# Nanobody design against a Dyadobacter response regulator receiver protein

The target is a response regulator receiver domain-containing protein from Dyadobacter.

Target sequence: MASSPTILYIDNEINNLISFGALFRREYKIIPASSVTEALTVLKNGLVEIIICSKNLNGMSGIEFLRLTISMYPNSTRLLVSDYINLDTENKAQIFNYLIKPWDEVKIRQILKEAHALFEIKEIISKNSW

Starting nanobody, numbered sequentially along the chain: QVQLQQSGGGLVQAGGSLRLSCAASGRTDSIFYVGWFRQAPGKEREFVGGILLVFNDITYADSVRGRFTISRDDAKATVYLQMNSLKPEDTAVYYCATLTIDPIPGGYRISPIWGQGTQVTVSS

Backbone model:
């Protein structure tokens, strides 16, 4: 029995967490987190294919949090929630794409499909399972 | 939908250099990863190096690290393998391969696409 891909979404605004869950819970297992500490506990306890983080978190930038996840969770796909795209020319956080508010459900659904596909590609590469 | 054309192989003396090309056509924007592989006679195919295109994230096998370099030219939809300080043990047929994403109802399909191979021969 195949399980839905797991999304961790970190945002200190509860309404964003509720709204995202309501939109996409049919297709994904969505684990909300309201803090970095809560998010790290989720990552430690199970596979997360997609990590979504708000740009601004209490006490830490979302970009910096995503950058810290690379070494321990290299195959997970990282996405940033933002009001606008402000490209980091070096992309040291390896952000695959941006979820721009207000959310376009159709566009976000496509981004999530691609994000999961990227996770699967990294799994193929790391396992040499061509 | 994606086709790969390889070029650049040949015969070279030990210590020499060659540059292999892997040119893609078709739905080139669906390509997420390009890998280089090689197979010597009587041996299993082995990974040489690869690039995850969206992040320009390049990885090499230990046996070629420091001697081989992967680069890309997006305008030509081409990935290169620059091979320097070549040794007789580098003699093999070299393949490029891609991982592409095709949308399907309800999801996607990941498809490996392989180039035709090019012979590299390094003489002593």
């Amino acid at each position: 029995m195949a399980s839905s891909p797991t999304i961790l979404y970190i945002d200190n605004e509860i309404n964003n967490l509720i709204s995202f869950g309501a939109l996409f819970r049919r297709e994904y297992k969505i684990i909300p987190a309201s803090s970095v500490t809560e998010a790290l506990t989720v990552l430690k306890n199970g596979l997360v294919e997609i990590i979504i983080c708000s740009k601004n978190l209490n006490g830490m930038s979302g970009i910096e949090f995503l950058r810290l996840t690379i070494s321990m969770y290299p195959n997970s796909t990282r996405l940033l929630v933002s009001d606008y795209i402000n490209l980091d020319t070096e992309n040291k956080a390896q952000i695959f794409n941006y979820l721009i508010k207000p959310w376009d459900e159709v566009k976000i659904r496509q981004i999530l499909k691609e994000a999961h596909a990227l996770f699967e590609i990294k799994e193929i590469i790391s396992k040499n399972s061509w | 939908q994606v086709q790969l054309q390889q070029s650049g192989g040949g015969l070279v003396q030990a210590g020499g250099s060659l540059r292999l090309s892997c040119a893609a056509s078709g739905r080139t924007d669906s390509i997420f990863y390009v890998g280089w592989f090689r197979q010597a006679p009587g041996k299993e195919r082995e990974f040489v190096g690869g690039i995850l295109l969206v992040f320009n994230d390049i990885t090499y096998a230990d046996s070629v690290r420091g001697r081989f370099t992967i680069s890309r030219d997006d305008a030509k939809a081409t990935v290169y393998l620059q091979m320097n300080s070549l040794k007789p043990e580098d003699t093999a047929v070299y393949y490029c391969a891609t991982l592409t994403i095709d949308p399907i109802p309800g999801g996607y399909r990941i498809s490996p696409i392989w180039g035709q191979g090019t012979q590299v021969t390094v003489s002593s």

All structures and binding effects described here are computed predictions, not measurements.

## Trial 1: P103E

The CDR3 swap P103E ranks lower than the parent sequence, the best design so far, which at this point is the starting nanobody. The binder's Pro103 has no lasting contact with the target, whereas Glu103 forms a salt bridge with the target's Lys113. An exposed charge pair may be worth less than the rigidity that proline gives the loop.

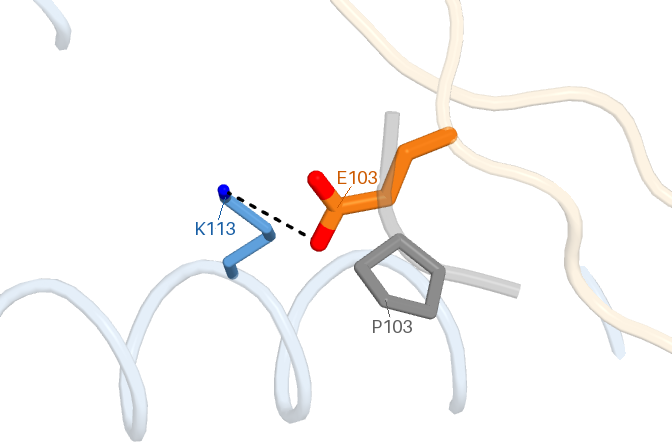
P103E beside the target's Lys113, with the old side chain gray, the new one orange and target residues blue. Dashes in these pictures mark polar contacts in a single prediction; only those that persist from model to model count as bonds in the text.

## Trial 2: F55N

With F55N in CDR2, the design ranks far lower. The binder's Phe55 rests against the target's Gln94, Ile95, Phe96 and Leu118, a largely nonpolar patch where a loop meets a helix. With asparagine, the complex cannot be modelled reliably. A small polar amide is probably a poor substitute for a ring covering this patch.

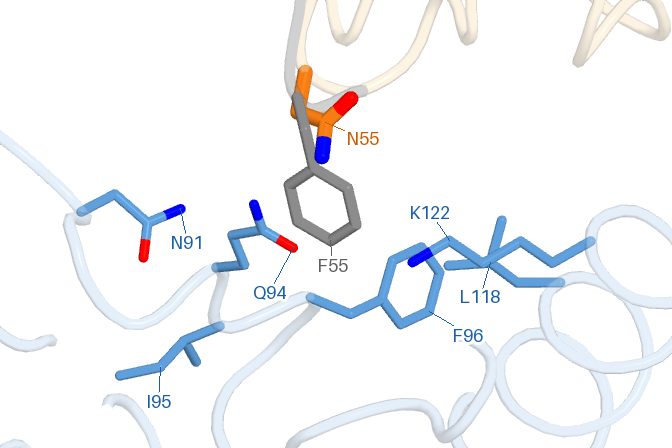
F55N with the target's Gln94, Ile95, Phe96 and Leu118.

## Trial 3: F55W

F55W also ranks far lower than the parent sequence. Trp55 keeps the contacts with the target's Gln94, Phe96 and Leu118 but loses Ile95. In CDR3, the binder's Tyr108 trades packing against the target's His116 for Lys113. Aromatic character alone seems insufficient, and the larger indole may not fit where phenylalanine does.

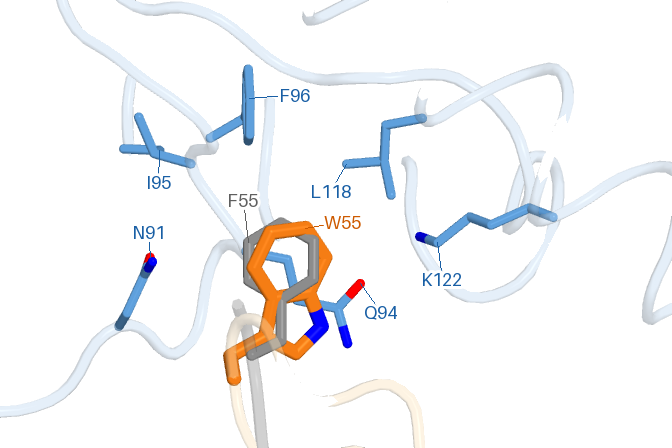
F55W among the target's Gln94, Ile95, Phe96 and Leu118.

## Trial 4: F55E/Y108S

Together, F55E/Y108S rank far lower, and no dependable binding pose emerges. Glu55 puts a charge in place of the ring on the nonpolar patch. Ser108 removes a tyrosine that lies against the target's His116 and Ala117 and hydrogen-bonds to His116. Either loss could matter, and this trial cannot separate them.

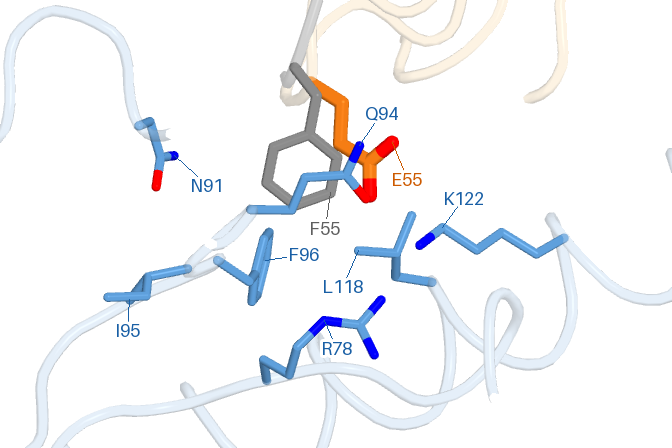
F55E, laid onto the earlier design's pose, near the target's Gln94, Ile95, Phe96 and Leu118.

## Trial 5: F55S

On its own, F55S ranks far lower, again leaving the binder's placement uncertain. Serine is too short and polar to cover the target's Ile95, Phe96 and Leu118 as phenylalanine does. Taken together, the swaps at position 55 suggest a need for both a nonpolar surface and a particular size.

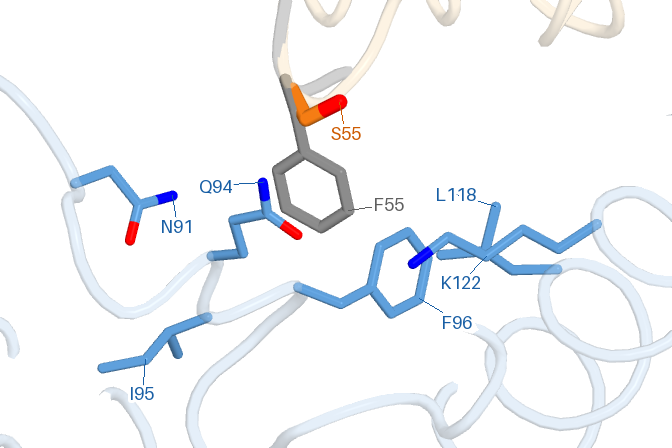
F55S, overlaid on the earlier design's pose, with the target's Gln94, Ile95, Phe96 and Leu118.

## Trial 6: G107F

The design carrying G107F in CDR3 ranks far lower. Gly107 only grazes the target's Lys113, and Phe107 only grazes its Met1, so the added ring finds little to bury itself against. The neighbouring binder residue Tyr108 also loses its packing against the target's His116. Glycine may permit a backbone shape that phenylalanine strains.

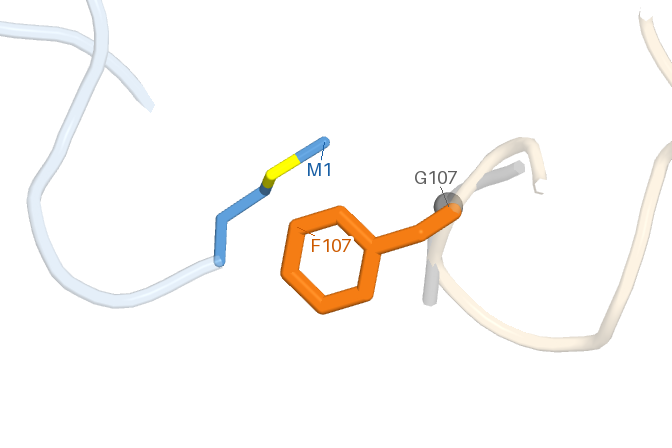
G107F near the target's Met1.

## Trial 7: F32Y

F32Y, in CDR1, ranks higher and becomes the parent sequence. Tyr32 keeps the old ring's contacts with the target's Phe96 and Ile121 and adds Leu118. Elsewhere, the binder's Tyr108 packs against the target's Lys113 and Glu120 instead of His116, and framework Trp114 meets the target's Trp130. The new hydroxyl shows no hydrogen bond to the target, so the gain may come from better seating of the ring and the wider interface.

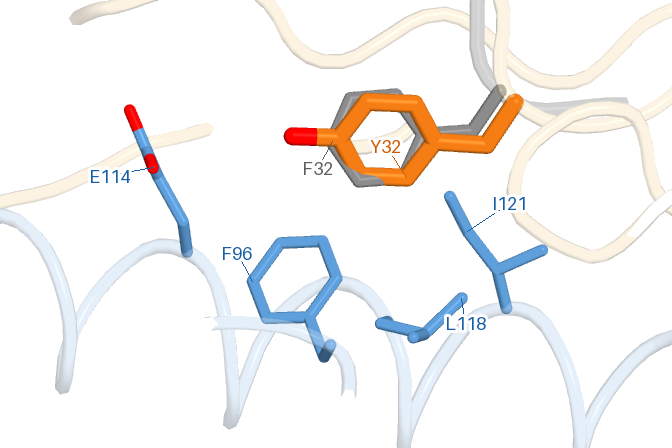
F32Y with the target's Phe96, Glu114, Leu118 and Ile121.

## Trial 8: D29F

D29F ranks about level with the parent sequence and is not kept. Neither aspartate nor phenylalanine at this CDR1 position stays in contact with the target, which probably explains why so large a chemical change matters so little.

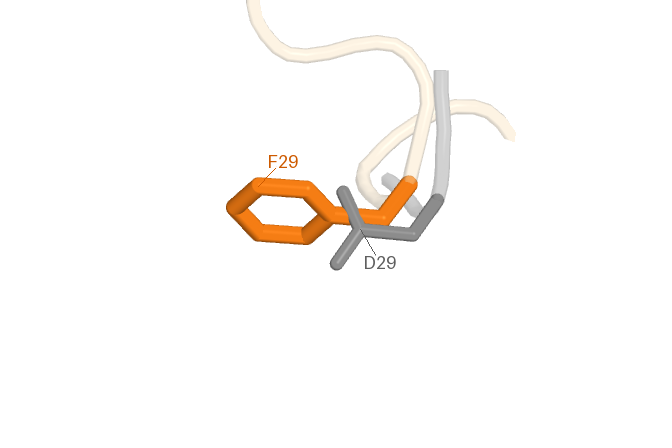
D29F, with no target residue close enough to be drawn.

## Trial 9: Y108L

Y108L ranks lower. In the parent sequence, Tyr108 lies against the target's Lys113, Ala117 and Glu120, and hydrogen-bonds to His116, Glu120 and the backbone of Ala117. Leu108 contacts His116 and Ala117, but its side chain cannot form hydrogen bonds. The binder's Tyr32 also loses the target's Phe96, and Ile110 loses the target's Ile121. This partly charged stretch of helix seems to suit a ring with a polar tip.

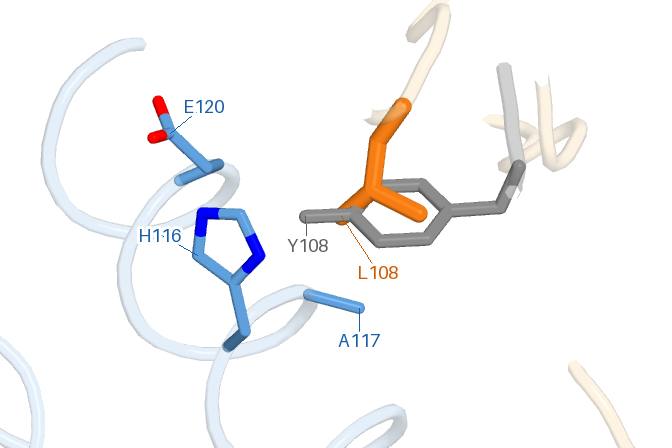
Y108L, with the old binder laid onto the new pose, beside the target's His116, Ala117 and Glu120.

## Trial 10: V34T/T100G

The pair V34T/T100G ranks higher, and both swaps join Tyr32 in the parent sequence. Position 34, in CDR1, has no persistent target contact before or after. In CDR3, Thr100 has none either, while Gly100 brushes the target's Ile121. The binder's Leu99 gains the target's Ile125, and its Ile101 leaves the target's Ala117 and Ile121. The loop may be settling differently along the helix, though this trial alone credits neither swap.

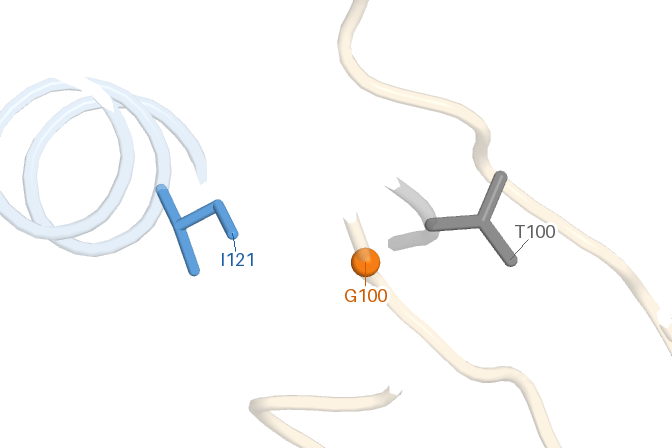
T100G next to the target's Ile121.

## Trial 11: G100T

Reverting with G100T, while keeping Thr34, ranks lower. The light touch on the target's Ile121 disappears, and the binder's Ile101 returns to the target's Ala117 and Ile121. This isolates a benefit of Gly100, perhaps because its small size or flexible backbone lets CDR3 sit better. Restoring contacts evidently need not improve a design. The contribution of Thr34 remains unresolved.

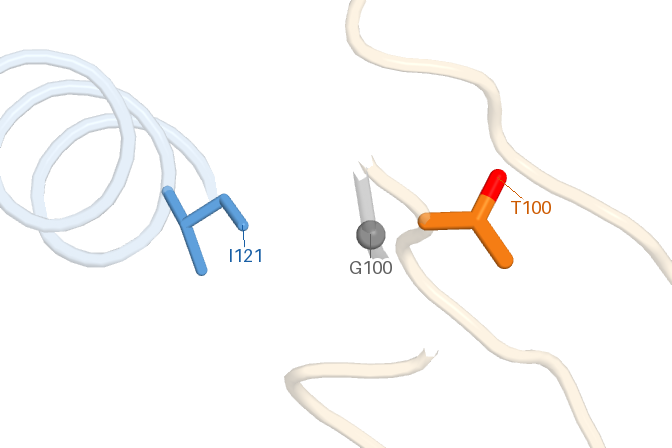
G100T next to the target's Ile121.

## Trial 12: D57Y/T98P

D57Y/T98P ranks far lower, with no trustworthy model of the complex. In the parent sequence, Asp57 of CDR2 hydrogen-bonds to the target's Gln94, and Thr98 at the base of CDR3 skims the target's Trp130. A bulky tyrosine could disrupt that bond, and proline could distort the backbone leading into CDR3. Their effects cannot be told apart here.

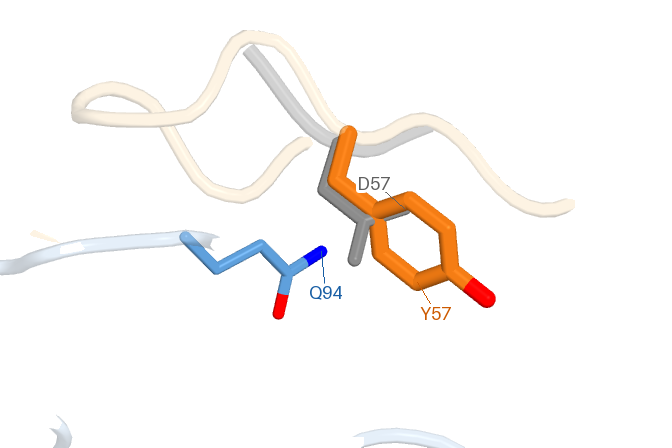
D57Y, laid onto the earlier design's pose, near the target's Gln94.

## Trial 13: Y33E/L52Y

After Y33E/L52Y, the design ranks far lower and its pose is unresolved. The binder's Tyr33 in CDR1 ordinarily leans on the target's Ile125 and Trp130, nonpolar partners ill suited to glutamate. Leu52 in CDR2 lies against the target's Lys122, where tyrosine may be too large. Either swap, or both, could be responsible.

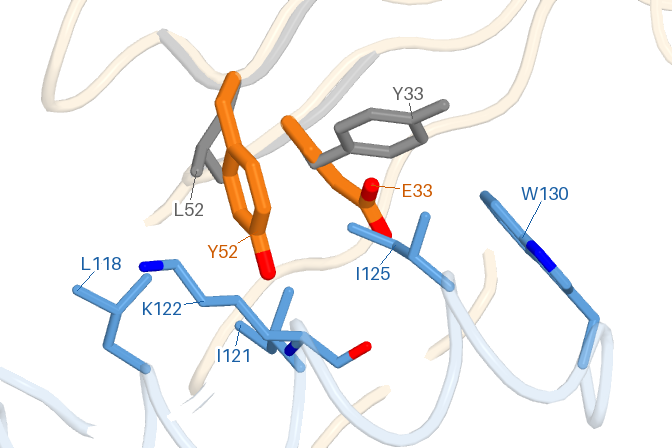
Y33E/L52Y, overlaid on the earlier design's pose, with the target's Leu118, Ile121, Lys122, Ile125 and Trp130.

## Trial 14: Y32E

Y32E ranks lower than the parent sequence. Of the tyrosine's target partners, Glu32 keeps Ile121 but loses Phe96 and Leu118. The binder's Ile101 regains the target's Ala117 and Ile121, without making up the difference. A carboxylate probably covers this hydrophobic cluster less well than a ring.

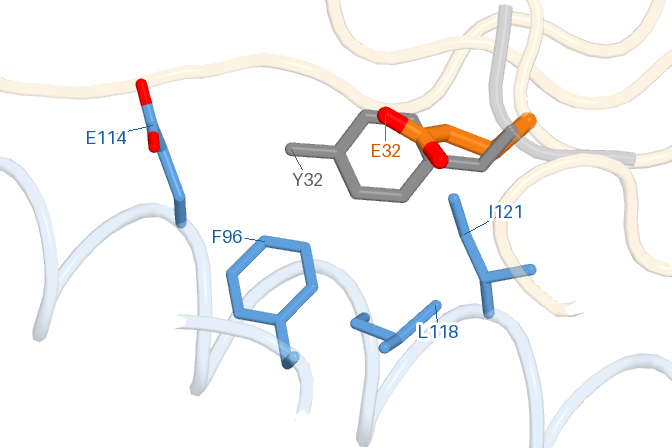
Y32E with the target's Phe96, Glu114, Leu118 and Ile121.

## Trial 15: G100R

With G100R, the design ranks lower. Arg100 finds no stable partner on the target and gives up glycine's slight contact with Ile121, while the binder's Ile101 moves back onto the target's Ala117 and Ile121. Arginine and threonine differ greatly yet produce the same shift, suggesting that position 100 does best without a side chain.

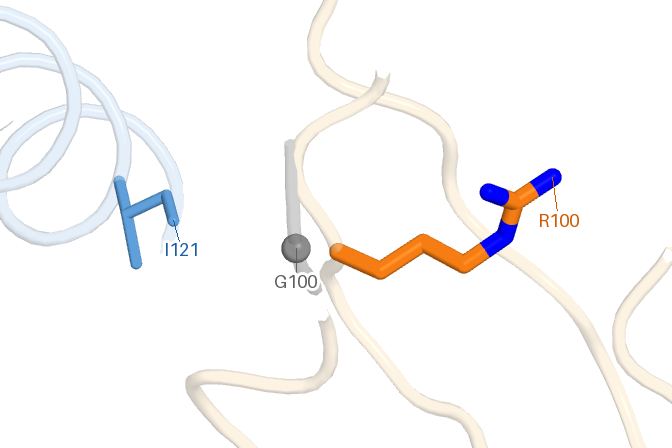
G100R near the target's Ile121.

## Trial 16: Y32G/P112E

The combination Y32G/P112E ranks lower. Gly32 loses the tyrosine's contacts with the target's Phe96, Leu118 and Ile121, although the binder's Ile31 partly fills in, meeting the target's Phe96, Glu114 and Leu118. In CDR3, Glu112 contacts the target's Trp130 as proline does, but the binder's Trp114 loses that residue and Leu99 loses the target's Ile125. Packing changes in both regions, so neither swap can be singled out.

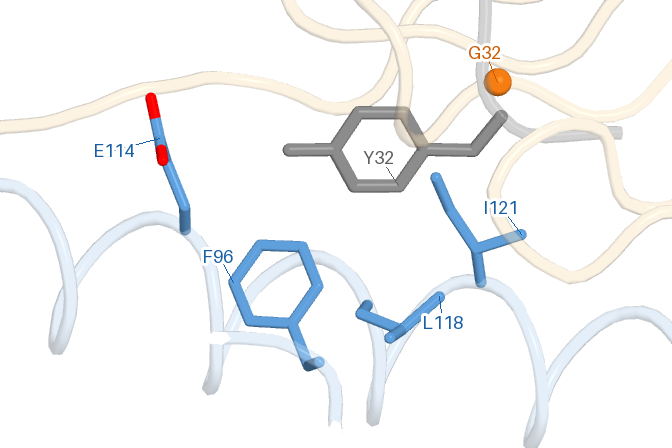
Y32G with the target's Phe96, Glu114, Leu118 and Ile121.

## Trial 17: Y32R/I110L

Y32R/I110L ranks lower. Like glutamate, Arg32 retains the target's Ile121 but not Phe96 or Leu118. In CDR3, Ile110 lies along the target's Ala117, Ile121 and Ile124, whereas Leu110 meets Glu120 and Ile121. The binder's Leu52 gains the target's Leu118 and Ile101 gains Ala117, while Leu99 loses Ile125. Both swaps give up nonpolar contacts, and either might account for the drop.

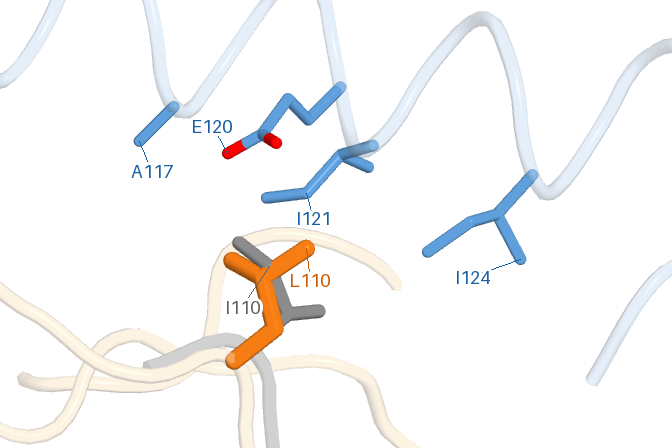
I110L beside the target's Ala117, Glu120, Ile121 and Ile124.

## The final design

The best design overall comes from trial 10 and carries F32Y/V34T/T100G. It ranks far higher than the starting nanobody, and its interface is predicted with confidence.

Final sequence: QVQLQQSGGGLVQAGGSLRLSCAASGRTDSIYYTGWFRQAPGKEREFVGGILLVFNDITYADSVRGRFTISRDDAKATVYLQMNSLKPEDTAVYYCATLGIDPIPGGYRISPIWGQGTQVTVSS

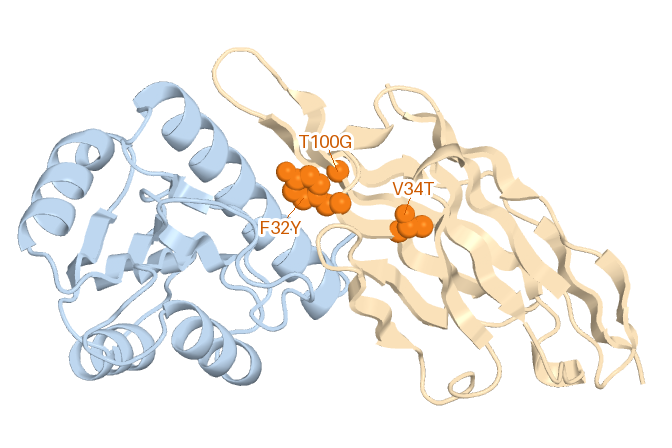
The final complex, with the target pale blue, the binder pale orange and the side chains that differ from the start as orange spheres.

## What this target wants from a binder

The predictions favor nonpolar coverage of the target's helix from Ala117 to Ile125, the adjoining Gln94 to Phe96 loop, and Trp130. The binder's position 55 does best as phenylalanine, against the target's Gln94, Ile95, Phe96 and Leu118. Position 32 does best as tyrosine, bridging the target's Phe96, Leu118 and Ile121. At position 108, tyrosine supplies both packing and hydrogen bonds around the target's His116, Ala117 and Glu120. Glycine is favored at position 100, probably for the way it lets CDR3 settle.

Other modelled contacts are not tested by single swaps. The binder's Leu99 and Ile110 lie along the target helix, with Leu52 and Val54 alongside, and Asp57 hydrogen-bonds to the target's Gln94. The binder's Tyr33, Phe37, Ala97, Leu99, Pro112 and Trp114 surround the target's Trp130.

The predictions argue against polar or oversized side chains at binder position 55, charge at 32, leucine at 108, threonine or arginine at 100, and a bulky ring at 107. They also favor keeping Pro103 over a glutamate, even one that forms a salt bridge.